The target was a bacterial class I SAM-dependent methyltransferase.

Target sequence: MDDYKKINKAAWNLKTNIHINSEFYDNESFLKGKSSLKHIELELLGDINGKSILHLQCHFGQDTISLSRLGGKATGIDLSDNAINYAQNMAKGLKTDTQFICSDIYELPNVLDNKFDVVFTSYGVIGWLPDMEQWAKIVAHYLKPGGQFIMVEFHPVVWMFDDDFESIDYSYFKGAEIIEQLEGSYADRNATINYSTITWTHSLSEVIYNLIRAGIHITKFEEYNYSPYNCFKHTIQVDKDKYRIRHLNNKLPMTYAITGVKP

Starting nanobody, numbered sequentially along the chain: EVQLVESGGRLVRTGGSLRLSCAASGFTSPPDIMGWFRQAPGKEREVVAAIDKDVSNPWHADFVKGRFTISRDNAKNTVYLQMNSLKPEDTAVYYCAALVLAKGGFMAFYWGQGTQVTVSS

All structures and binding effects described here were computed rather than measured, and they may be mistaken.

## Variant 1: L99F

The CDR3 substitution L99F was predicted to weaken binding relative to the parent, meaning the best design so far, here the starting nanobody. L99 had rested against the target's helical residues A11, L14 and K15. The variant could not be placed reliably on the target, so crowding by the larger ring remained only a possible explanation. Leucine was retained.

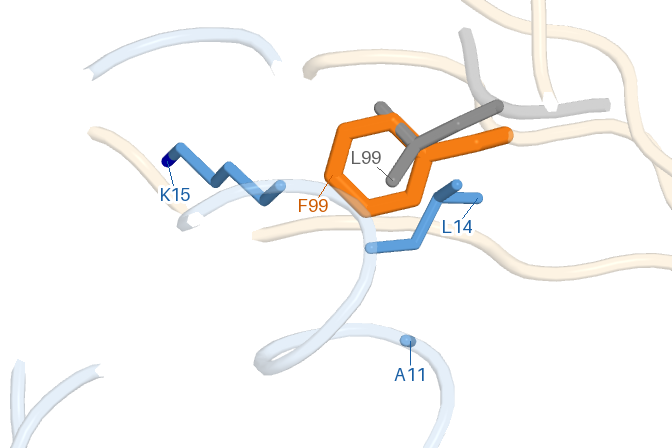
L99F beside target A11, L14 and K15, with the old side chain in gray, the new one in orange and target residues in blue. The close-ups each come from a single predicted structure, whose polar contacts are dashed; the text goes by what most predictions agree on, which may be fewer bonds.

## Variant 2: F106R

With F106R in CDR3, the nanobody was predicted to be a far tighter binder than the parent. Phenylalanine had contacted target G127, W128, W159 and T199. Arginine kept the contacts with W159 and T199 and added a hydrogen bond to the backbone of target W200, while binder K103 gained a salt bridge to target D163. The site appeared to suit a long side chain with a polar tip, and F106R was carried forward.

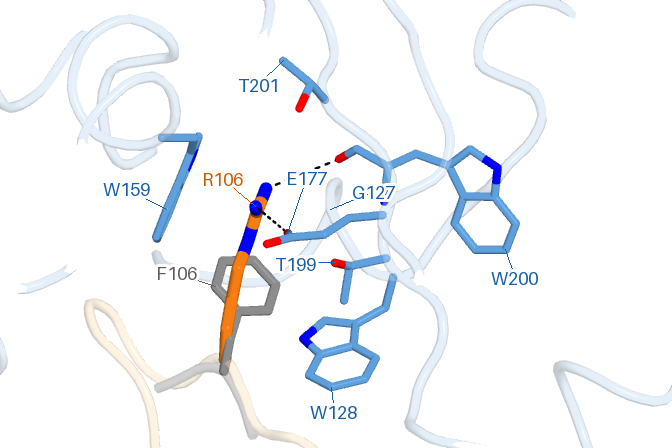
F106R among target W128, W159, E177, T199 and W200.

## Variant 3: A50D

The variant carrying A50D in CDR2 was expected to bind much more loosely than the parent. Alanine had lain against target I18, whereas aspartate touched target L14 and hydrogen-bonded to N17. Binder K103 also lost its contacts with target V158, W159 and F161. The cost of placing a charge beside nonpolar helix residues may have outweighed the new hydrogen bond, and alanine was kept.

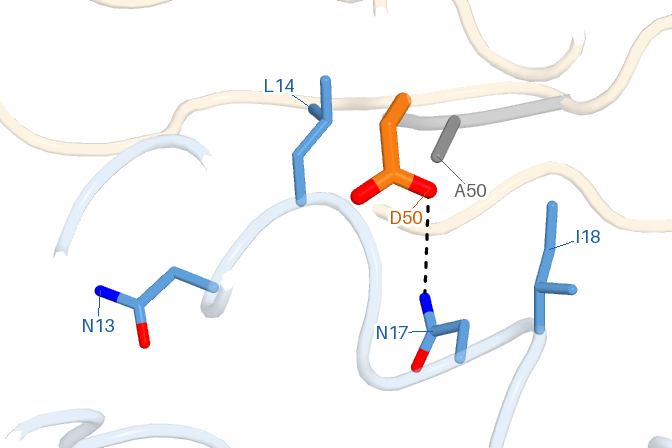
A50D beside target N13, L14, N17 and I18.

## Variant 4: A102R

A102R in CDR3 improved predicted binding relative to the parent. Alanine had scarcely reached D163 in a target loop, but arginine lay against it and formed a salt bridge. The backbone of binder K103 also gained a hydrogen bond to that aspartate. A longer, positive side chain probably made better use of the nearby negative charge, and A102R joined F106R in the parent.

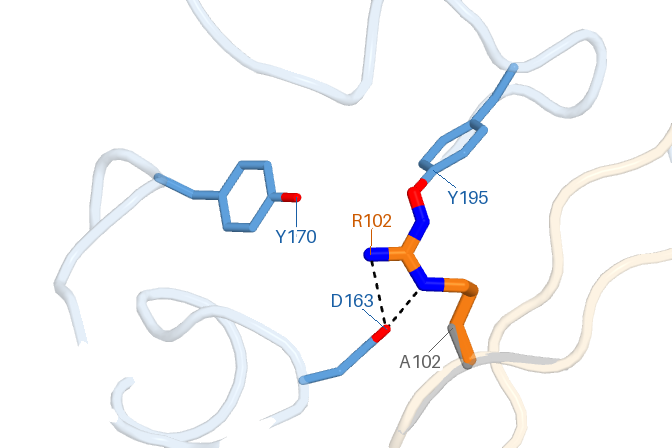
A102R with target D163, Y170 and Y195.

## Variant 5: K103M

K103M in CDR3 yielded a looser predicted binder than the parent. Lysine had lain against target W159, F165 and F232, hydrogen-bonded to the backbone of F161 and paired with D163. Methionine touched target D163, F232 and K233 but made none of the polar bonds. Although similarly long and flexible, it lacks the charged amino group that probably held lysine in place. The substitution was discarded.

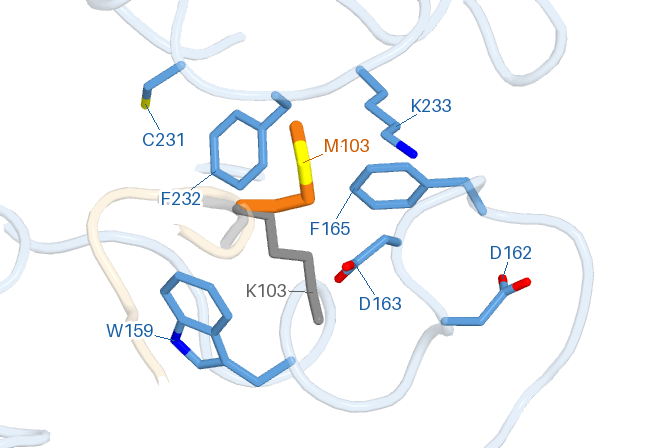
K103M among target W159, D163, F165, F232 and K233.

## Variant 6: I51V

With I51V in CDR2, the nanobody was predicted to bind about as well as the parent. Isoleucine and valine both only grazed target I18, so shortening the side chain presumably removed little from the interface. Hydrogen bonds appeared elsewhere, from binder V2 to target N194 and from binder Q113 to target A191, without evident benefit. The parent kept I51.

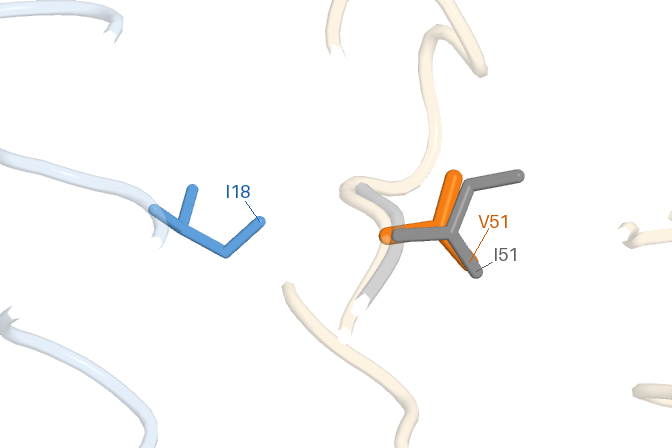
I51V near target I18.

## Variant 7: Y110H

Y110H in CDR3 left predicted binding essentially unchanged relative to the parent. Tyrosine had contacted Y195 on a target strand, and histidine contacted target L182 instead. Binder N57 also lost its hydrogen bond to the backbone of target I18. One ring contact may have compensated for the other, but the substitution offered no advantage and was not adopted.

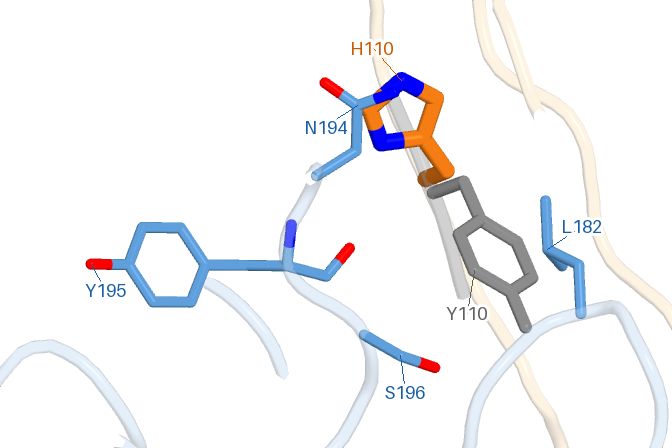
Y110H with target L182, N194, Y195 and S196.

## Variant 8: F109T

The nanobody bearing F109T in CDR3 was modelled as a looser binder than the parent. F109 had covered A10, A11 and L14 on the target helix while its backbone hydrogen-bonded to target S196. Threonine preserved a backbone bond to S196 but lost the helix contacts, suggesting that the ring's nonpolar surface mattered in its own right. Phenylalanine stayed.

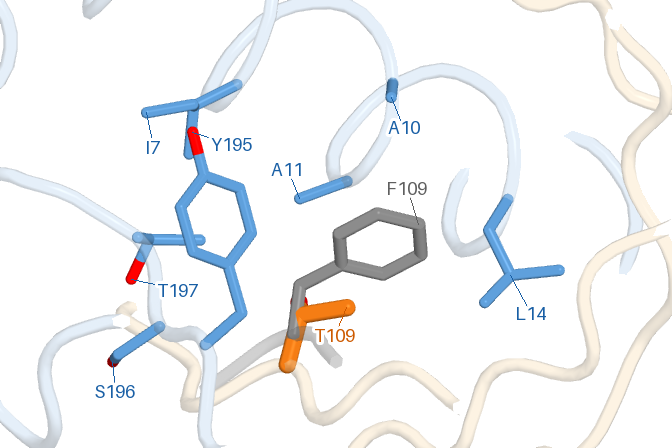
F109T with target A10, A11, L14 and S196.

## Variant 9: L99G

With L99G in CDR3, the nanobody was expected to bind far more loosely than the parent. Leucine's contacts with target A11, L14 and K15 dwindled to a marginal approach to L14. Binder L101 also lost contact with target K15, as did binder M107 with target W12. Glycine probably left a gap and made the loop more flexible, and it was not carried forward.

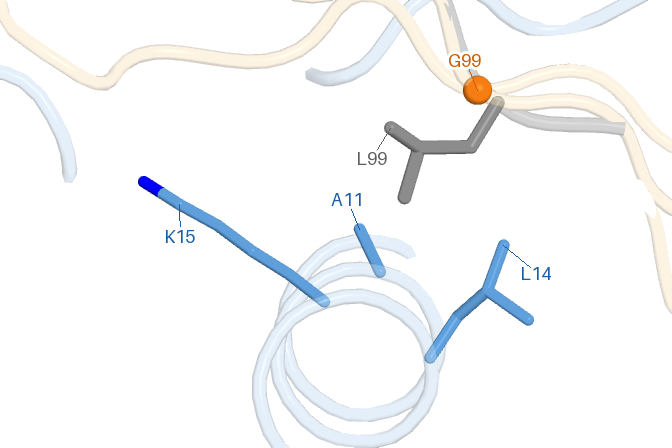
L99G beside target A11, L14 and K15.

## Variant 10: F109Y

F109Y in CDR3 greatly weakened predicted binding relative to the parent. Tyrosine still covered target A10, A11 and L14, but the backbone hydrogen bond to target S196 disappeared, as did that between binder K103 and target D163. Accommodating the added hydroxyl may have displaced the loop, although the contacts only partly explained so large an effect. The parent was unchanged.

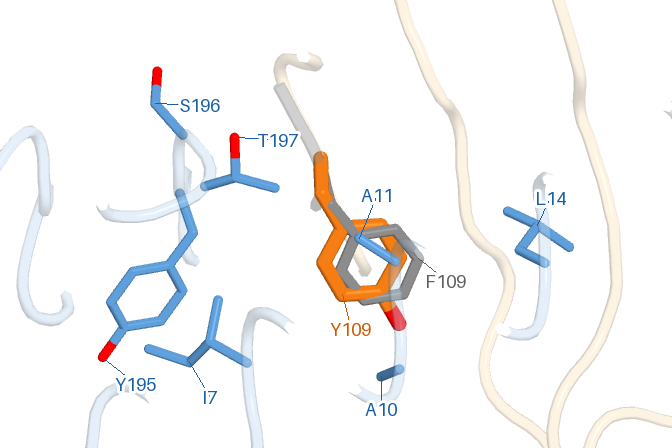
F109Y with target I7, A10, A11, L14 and S196.

## Variant 11: L101E

L101E in CDR3 produced a tighter predicted binder than the parent. Leucine had leaned against target K15 and H19, whereas glutamate formed a hydrogen bond with H19. Contacts also appeared between binder E1 and target L182, and between binder A108 and target I179. This polar, partly basic stretch of helix plausibly suited a carboxylate better than a hydrocarbon. L101E was added to the parent.

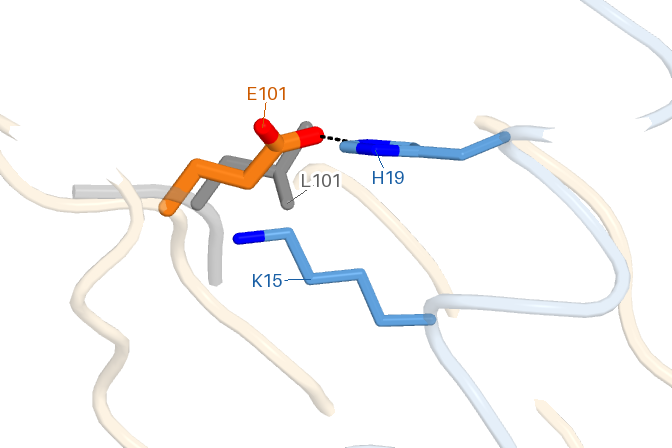
L101E beside target K15 and H19.

## Variant 12: R106S

The variant with R106S in CDR3 was predicted to bind more loosely than the parent. In this parent, arginine contacted target W159, formed a salt bridge with E177 and hydrogen-bonded to T199 and the W200 backbone. Serine only brushed target K15, W128 and W159. Polarity alone therefore seemed insufficient without arginine's reach and charge, and R106 was retained.

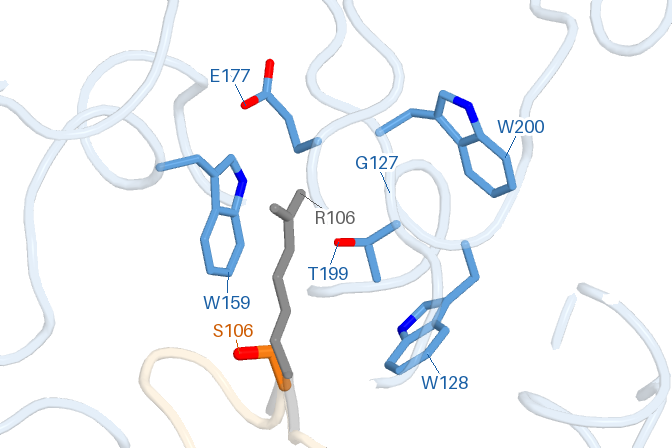
R106S among target W128, W159, E177, T199 and W200.

## Variant 13: F109L

F109L in CDR3 weakened computed binding relative to the parent. Leucine maintained the backbone hydrogen bond with target S196 and the contacts with A10 and A11, but no longer reached L14. Binder E1 and A108 also lost their respective contacts with target L182 and I179. A smaller hydrophobic residue apparently covered too little of the helix, and phenylalanine was again kept.

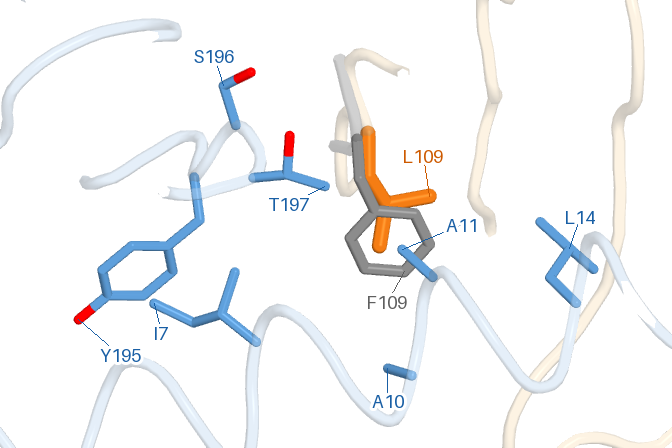
F109L with target A10, A11, L14 and S196.

## Variant 14: K103W

K103W in CDR3 gave a nanobody predicted to be a looser binder than the parent. Like methionine, tryptophan lay against target D163, F232 and K233. It gave up lysine's contacts with target V158, W159 and F165 and the hydrogen bonds to F161 and D163, while binder G105 lost its backbone bond to target K15. Aromatic bulk seemed a poor replacement for a slender chain ending in an amine, and K103 remained.

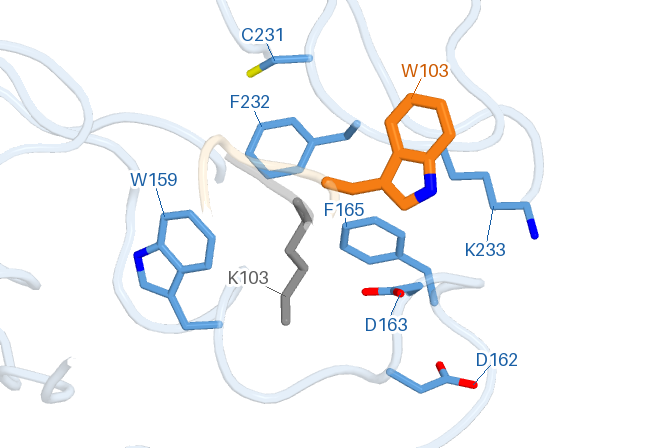
K103W among target W159, D163, F165, F232 and K233.

## Variant 15: Y110I

With Y110I in CDR3, the nanobody was expected to bind much more loosely than the parent. Tyrosine had contacted target N194 in this parent, whereas isoleucine met target I193. Binder E101 lost its hydrogen bond to target H19, yet binder E101, R102 and K103 gained salt bridges to target K15, E180 and D163, respectively. The contacts thus did not readily explain the size of the loss. Since histidine had been tolerated, a flat ring may fit here better than a β-branched side chain. Tyrosine was kept.

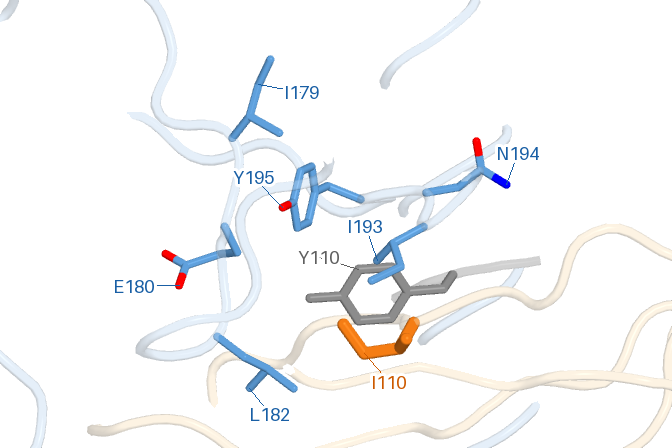
Y110I with target E180, L182, I193, N194 and Y195.

## The best design and the target's preferences

The best design carried L101E+A102R+F106R. It was predicted to bind far more tightly than the starting nanobody, and its interface was modelled with confidence.

Final sequence: EVQLVESGGRLVRTGGSLRLSCAASGFTSPPDIMGWFRQAPGKEREVVAAIDKDVSNPWHADFVKGRFTISRDNAKNTVYLQMNSLKPEDTAVYYCAALVERKGGRMAFYWGQGTQVTVSS

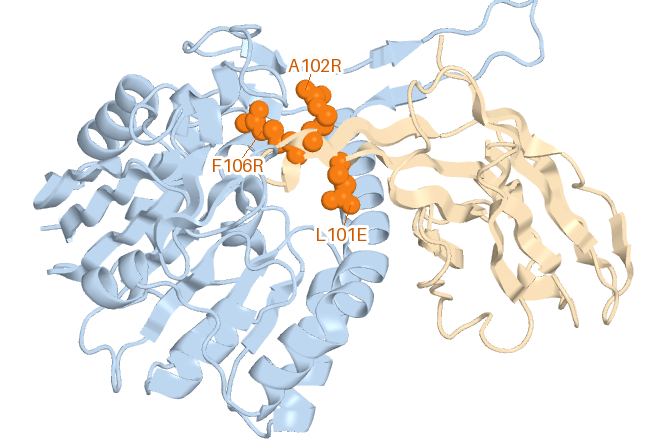
The final complex, with the target in pale blue, the binder in pale orange and the L101E+A102R+F106R side chains as orange spheres.

CDR3 carried most of the modelled interface. Against the target helix from A10 to I18, the predictions favored closely fitting nonpolar binder residues: leucine at 99, phenylalanine at 109 and, in CDR2, alanine at 50. Binder I33, F37 and M107 also contacted this helix but were not varied. At binder position 110, beside the target strands, either tyrosine or histidine was acceptable.

Elsewhere, the predictions favored charged side chains long enough to reach specific partners. These were glutamate at binder position 101 for target H19, arginine at 102 for target D163, lysine at 103 for the target's F161 backbone and neighbouring aromatic residues, and arginine at 106 for target E177, T199 and W200. They disfavored methionine or tryptophan at 103, serine or the original phenylalanine at 106, phenylalanine at 99 and smaller residues at 109. The substitutions most to be avoided, given their large predicted losses, were A50D, L99G, F109Y and Y110I.